The target was a transcription elongation factor from Flavobacteriales.

Target sequence: MEKLQLKKDILEAGKAKMEGVVNDFQERVNELKAAAGNDMQEIASQSESRTGSDIEFMDSLATQLDFAINELETLNRVDINTKHNKVEFGSVVVTDKRNLFVSTGIEEFEVGDKKYFGLSAQAPLYKNMAGCSQGDKVSFNGIEYKVLEVF

Starting minibinder sequence: SLREELERLFREAVGDPELREAVEDFQERIELVLMAMAPIRGELEARELLEELRAELERRARR

All structures and binding effects described here, however plausible, were computed and not measured.

## Candidate 1: L32→M and E51→L

With L32→M in helix 2 and E51→L in helix 3, the binder outperformed the starting design in silico. Methionine lay against target R98 and F117, as leucine had, while position 51 made no consistent contact before or after. The contacts therefore did not explain the gain. Both substitutions were kept, and this candidate became the reference, the design on which later candidates were built and judged until one ranked better.

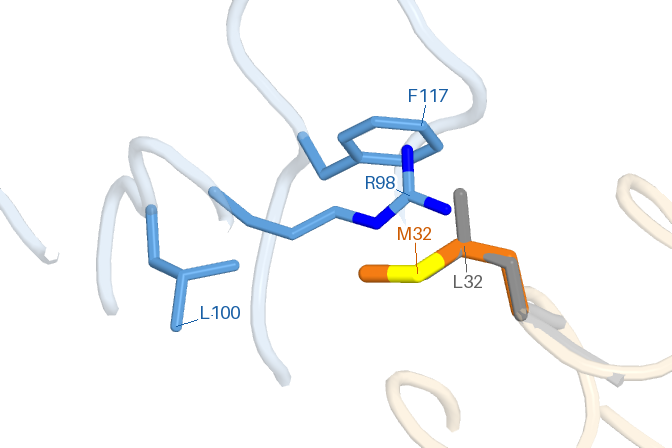
L32→M beside target R98, L100 and F117, with the old side chain in gray, the new in orange and target residues in blue. Dashes in these pictures mark polar contacts in a single prediction; the discussion ignores those that don't recur across predictions.

## Candidate 2: R29→F and L49→M

Combining R29→F in helix 2 with L49→M in helix 3 sharply reduced predicted binding. In the reference, R29 formed a salt bridge with target E107, which L49 only grazed. The candidate could not be placed reliably on the target, possibly because phenylalanine offers that carboxylate no complementary charge.

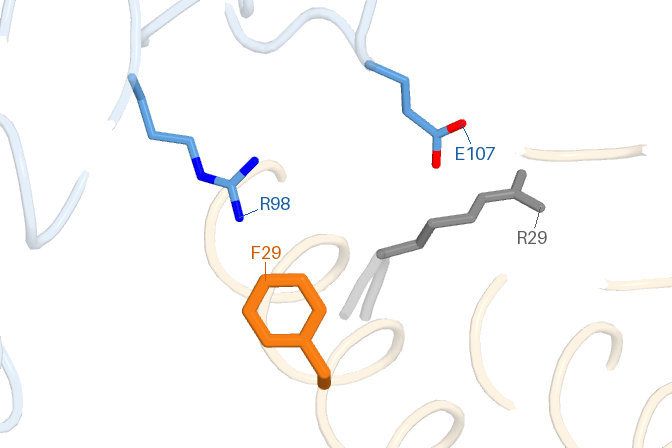
R29→F, overlaid on the reference pose, with target R98 and E107.

## Candidate 3: L34→F and L44→F

The substitutions L34→F in helix 2 and L44→F in helix 3 ranked far worse. L34 had only brushed target P124, whereas L44 had rested against target Q64 and F67. A rigid ring may have been too bulky at either site, but the modelled arrangement was too uncertain to tell.

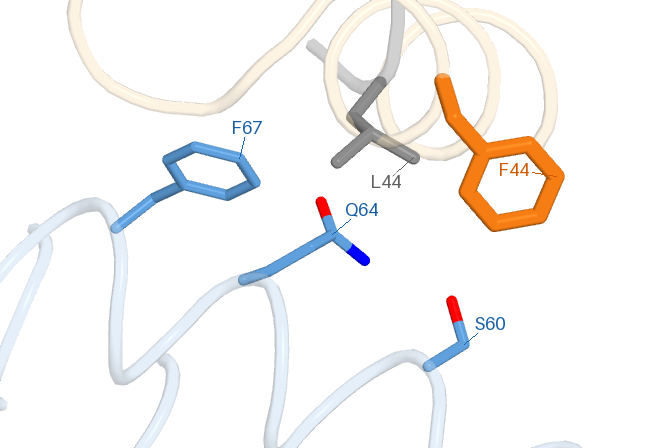
L44→F, overlaid on the reference pose, with target S60, Q64 and F67.

## Candidate 4: R29→K and R41→K

Predicted affinity fell steeply with R29→K in helix 2 and R41→K in helix 3. The arginines had formed salt bridges with target E107 and E71, respectively, and R41 also lay against target F67. No dependable binding mode emerged despite the conserved charges, suggesting that arginine's reach or hydrogen-bonding geometry mattered at one or both sites.

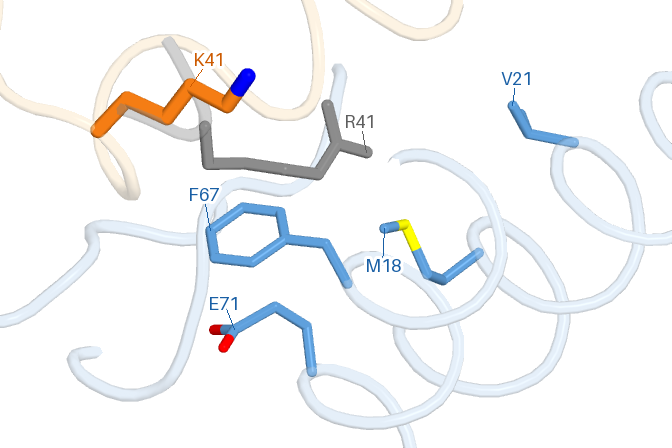
R41→K with target M18, V21, F67 and E71.

## Candidate 5: A36→G and E48→Q

Together, A36→G in helix 2 and E48→Q in helix 3 were predicted to destabilize the complex greatly. A36 had made a main-chain hydrogen bond with target S120, while E48 had paired with target R28 and hydrogen-bonded to target Q64. The new contacts could not be assigned. Glycine may have loosened the helix, and glutamine cannot form a salt bridge.

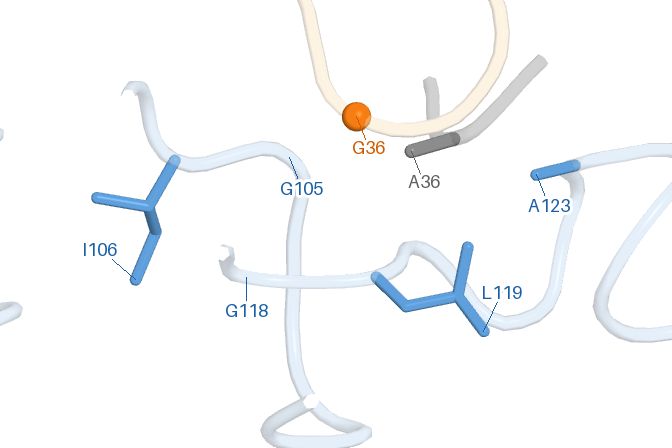
A36→G with target G105, I106, G118, L119 and A123.

## Candidate 6: A36→L and E45→P

The binder carrying A36→L and, in helix 3, E45→P underperformed in silico. Leucine kept the backbone bond to target S120 and reached target F117. Proline removed an acid near target E107 and only skimmed target Q64. Elsewhere, binder R29 lost its salt bridge and binder L44 left target F67. Distortion of helix 3 by proline may have outweighed any benefit of the leucine.

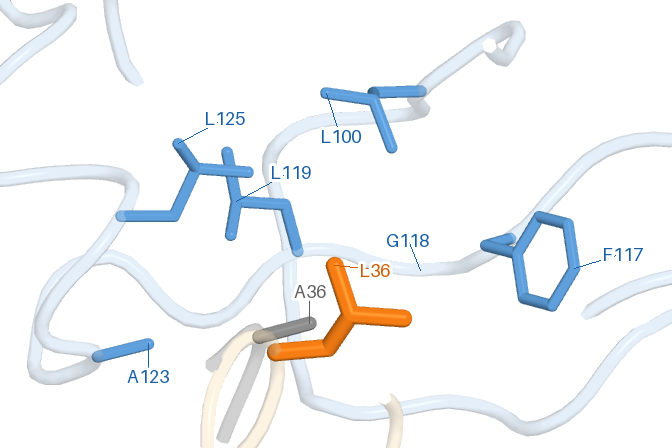
A36→L with target L100, F117, G118, L119, A123 and L125.

## Candidate 7: A38→M and E48→K

Predicted binding was much reduced by A38→M, in the loop between helices 2 and 3, together with E48→K. Methionine retained alanine's contact with target Q122. Lysine gave up the interactions with target R28 and Q64 for a glancing touch of target D24, and binder M35 no longer rested against target L125. Placing a positive charge near the target's arginine plausibly contributed.

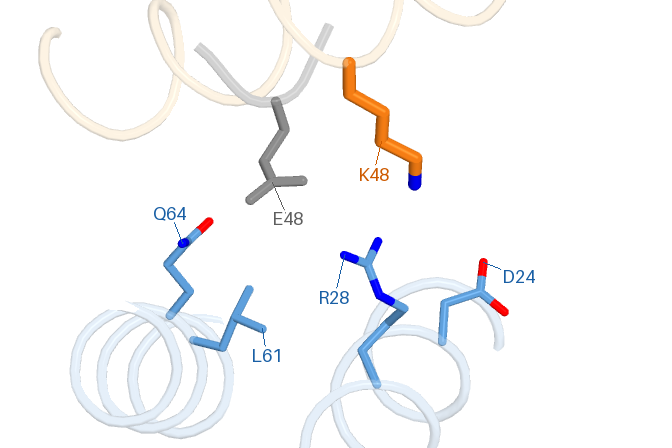
E48→K with target D24, R28, L61 and Q64.

## Candidate 8: E28→W and A38→N

Introducing E28→W in helix 2 and A38→N in the loop gave a far worse ranking. Binder E28 had formed a salt bridge with target R98, and A38 had sat against target Q122. Without a trustworthy model of the new complex, the bulky indole could not be separated from the polar loop residue as the cause.

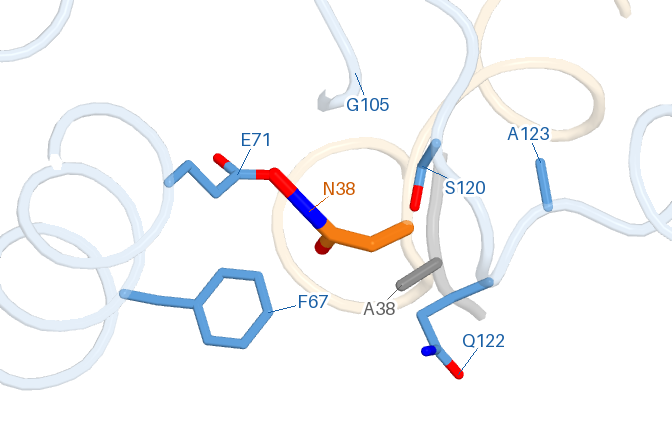
A38→N with target F67, E71, G105, S120, Q122 and A123.

## Candidate 9: R29→I and A38→V

A large decrease in predicted affinity followed R29→I and A38→V. The original residues had engaged target E107 and Q122, respectively, but the candidate's placement was unresolved. As in the earlier substitutions at position 29, losing the arginine was a likely cause, although a β-branched valine might also have strained the loop.

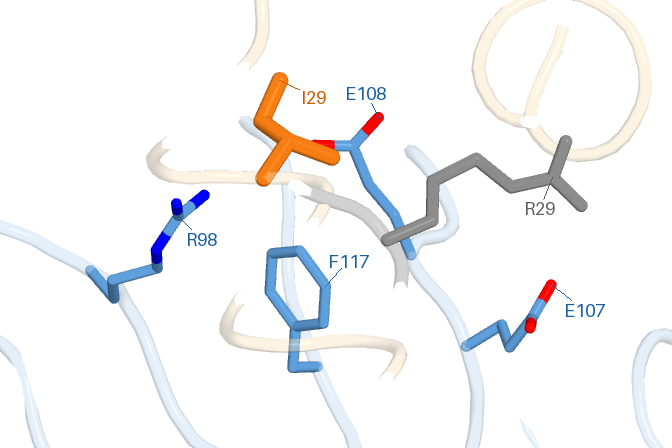
R29→I, overlaid on the reference pose, with target R98, E107, E108 and F117.

## Candidate 10: E28→Q and R29→N

The adjacent helix 2 substitutions E28→Q and R29→N underperformed badly in silico. Neutral amides replaced the side chains that had formed salt bridges with target R98 and E107, and the binder found no well-defined position. Polarity alone appeared insufficient for this charged patch of the target.

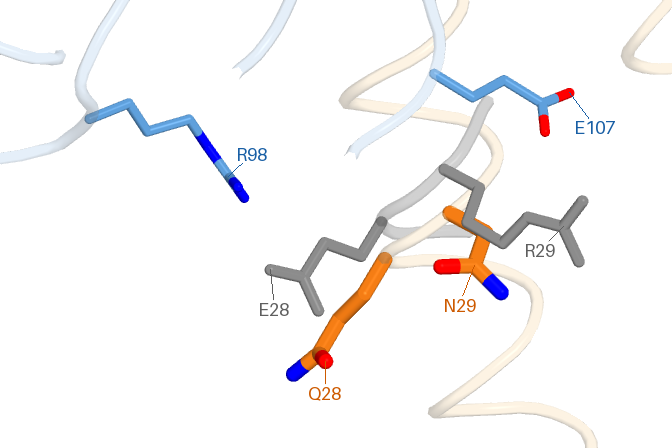
R29→N and E28→Q with target R98 and E107.

## Candidate 11: M35→G and P39→L

With M35→G in helix 2 and P39→L at the start of helix 3, the candidate ranked far worse. M35 had bonded to the backbone of target L125 and nestled against that residue and target F140, while P39 lightly touched target Q122. The new geometry was uncertain. Adding glycine and removing proline both free the backbone, which may have disordered the turn between the helices.

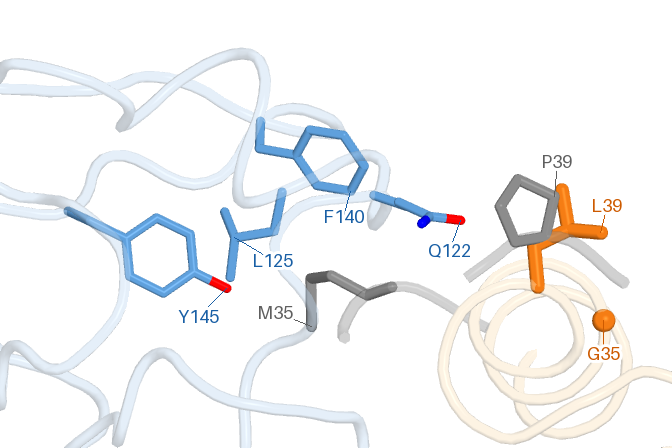
M35→G and P39→L, overlaid on the reference pose, with target Q122, L125, F140 and Y145.

## Candidate 12: A38→L and E48→K

Pairing A38→L with E48→K reduced predicted binding. Leucine stayed against target Q122, but lysine lost target R28 and Q64 and found no stable partner. Binder M35 slipped off target L125, binder L49 settled against target E107, and binder D25 approached the like-charged target E108. The decline was milder than in candidate 7, which differed only at position 38, so leucine seemed better tolerated there than methionine.

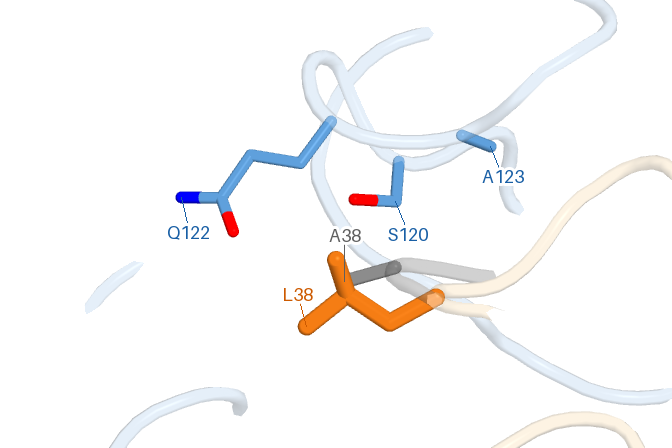
A38→L with target S120, Q122 and A123.

## Candidate 13: A36→I and E48→F

Predicted affinity increased with A36→I and E48→F. Isoleucine preserved the backbone bond to target S120 and added packing against target F117 and L119. Phenylalanine exchanged glutamate's polar interactions for contact with target F25, R28 and L61. Burial of nonpolar surface apparently outweighed the lost salt bridges, including that between binder E28 and target R98, although neither substitution could be credited alone. Both entered the new reference.

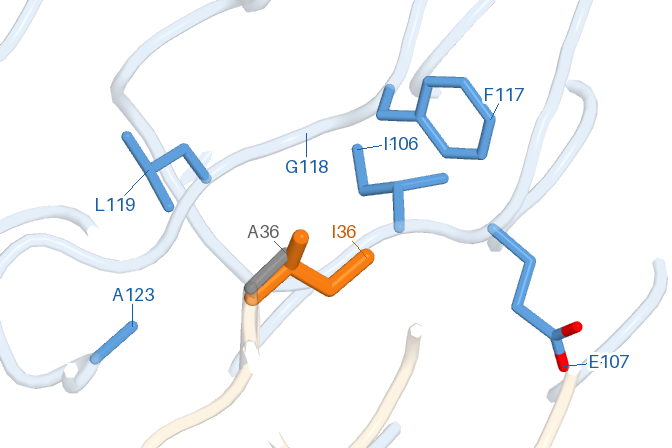
A36→I with target I106, E107, F117, G118, L119 and A123.

## Candidate 14: R29→N and L34→R

Against this reference, R29→N and L34→R in helix 2 were predicted to destabilize the complex severely. Asparagine lost the salt bridge to target E107 and made no lasting contact, whereas R34 grazed target P124 much as leucine had. The contacts thus pointed to position 29, though a cost of the new charge at 34 remained possible.

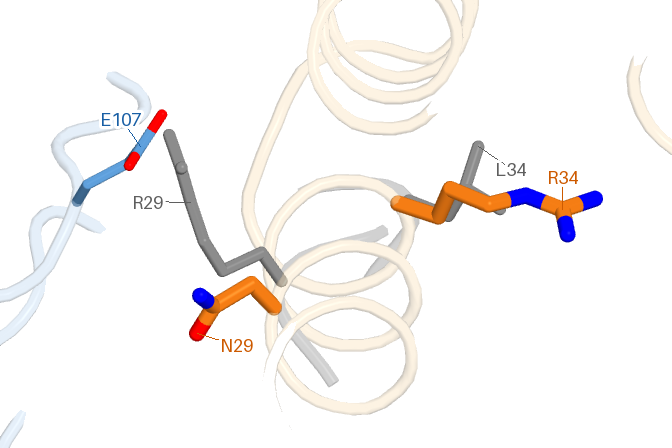
R29→N and L34→R with target E107.

## Candidate 15: A38→P and E45→F

The combination of A38→P in the loop and E45→F in helix 3 improved predicted binding. Proline met target S120 as well as Q122, perhaps while stiffening the turn. E45 had sat near the like charge of target E107, whereas phenylalanine fitted against target F25, Q64 and E107, plausibly replacing repulsion with packing. Binder R41 gained a hydrogen bond to target Q64 but lost its packing against target E71, and binder F48 moved off target R28. This candidate became the reference.

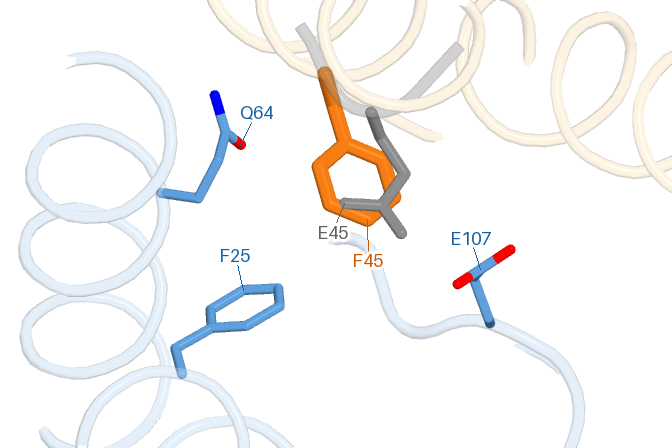
E45→F with target F25, Q64 and E107.

## Candidate 16: E43→V and A55→R

Predicted binding was essentially unchanged by E43→V and A55→R, both in helix 3. Position 43 had no regular partner in either form. Arginine reached target F57, and binder L44 gained a backbone hydrogen bond to target Q64, but these additions brought no evident benefit. The reference was retained.

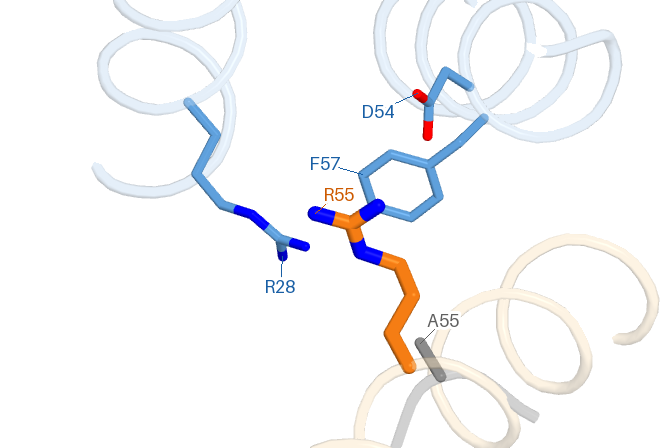
A55→R with target R28, D54 and F57.

## Candidate 17: M35→A and R41→E

A candidate bearing M35→A and R41→E ranked about level with the reference and was not adopted. Alanine kept the backbone bond to target L125 and the contact with target F140, losing the packing against L125. Glutamate remained against target F67, but lost the hydrogen bond to target Q64 and faced target E71 with a like charge. The contacts did not explain this tolerance, which suggested that neither original side chain was essential.

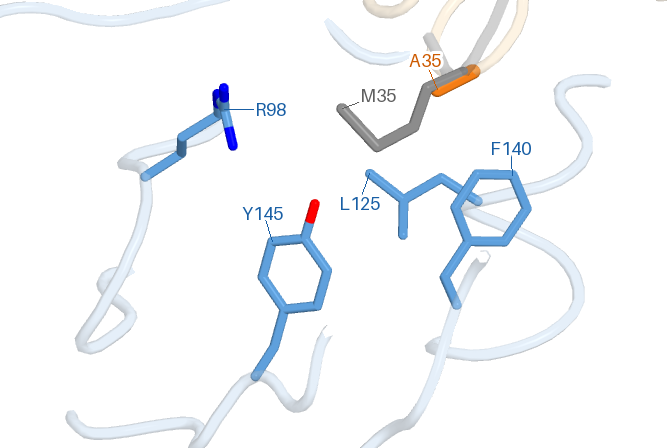
M35→A with target R98, L125, F140 and Y145.

## Candidate 18: V33→I and I36→A

Predicted affinity decreased when helix 2 received V33→I and I36→A. Position 33 still lay against target E107, and binder R29 gained packing there. Alanine kept the backbone bond to target S120 but lost isoleucine's contacts with target G105, F117 and L119. Vacating this nonpolar site was the likelier cause.

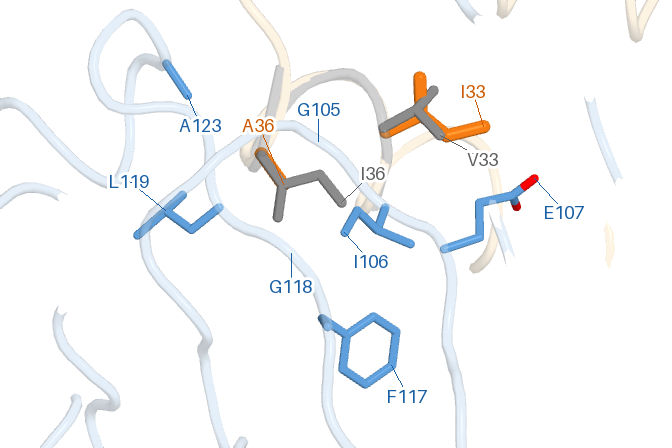
I36→A and V33→I with target G105, I106, E107, F117, G118, L119 and A123.

## Candidate 19: E12→M and I36→A

With E12→M in helix 1 alongside I36→A, the binder underperformed in silico. Position 12 made no persistent contact either way, and alanine again lost target G105, F117 and L119. Binder R41 regained packing against target E71, while binder F48 left target Q64. A similar decline with different accompanying substitutions supported a contribution from isoleucine itself, and the reference stood.

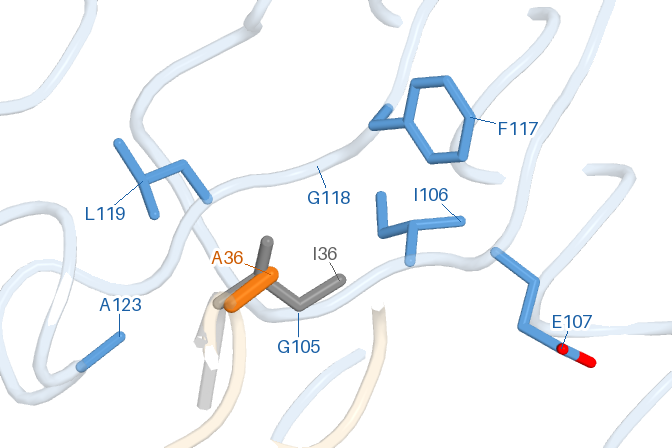
I36→A with target G105, I106, E107, F117, G118, L119 and A123.

## What the predictions favored

Candidate 15 was the best design overall. Carrying L32→M, A36→I, A38→P, E45→F, E48→F and E51→L, it ranked far better than the starting design, and its interface was modelled with confidence.

Final minibinder sequence: SLREELERLFREAVGDPELREAVEDFQERIEMVLMIMPPIRGELFARFLLLELRAELERRARR

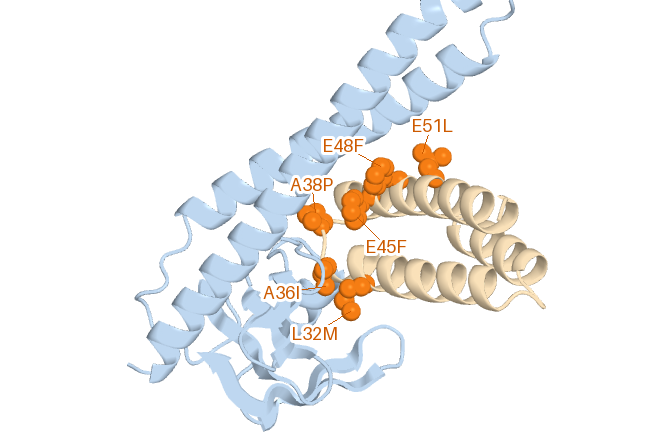
The final complex, with the target in pale blue, the binder in pale orange and side chains that differ from the start as orange spheres.

Along helix 2, the predictions favored arginine at position 29, opposite target E107. Every candidate that replaced it, even with lysine, ranked far worse, although each also carried another substitution. Positions 35 and 36 supplied backbone hydrogen bonds to target L125 and S120. Alanine appeared sufficient at 35, whereas 36 did better with isoleucine covering target G105, F117 and L119. Nonpolar residues at 32 and 33 completed this face, and proline suited position 38 in the loop.

Along helix 3, the favored design had phenylalanines in place of glutamates at 45 and 48, together covering target F25, L61 and Q64. Binder L44 and L51 lay against target F67 and F57, respectively, and binder E52 formed a salt bridge with target R28. The charge at position 41 seemed to matter little.

With the caution that substitutions were always paired, the predictions argued against lysine at 48, proline at 45 and glycine at 35 or 36. Overall, they favored a binder that kept its helices and turn intact, preserved the R29 salt bridge and met the target's exposed nonpolar residues with well-fitted hydrophobic side chains.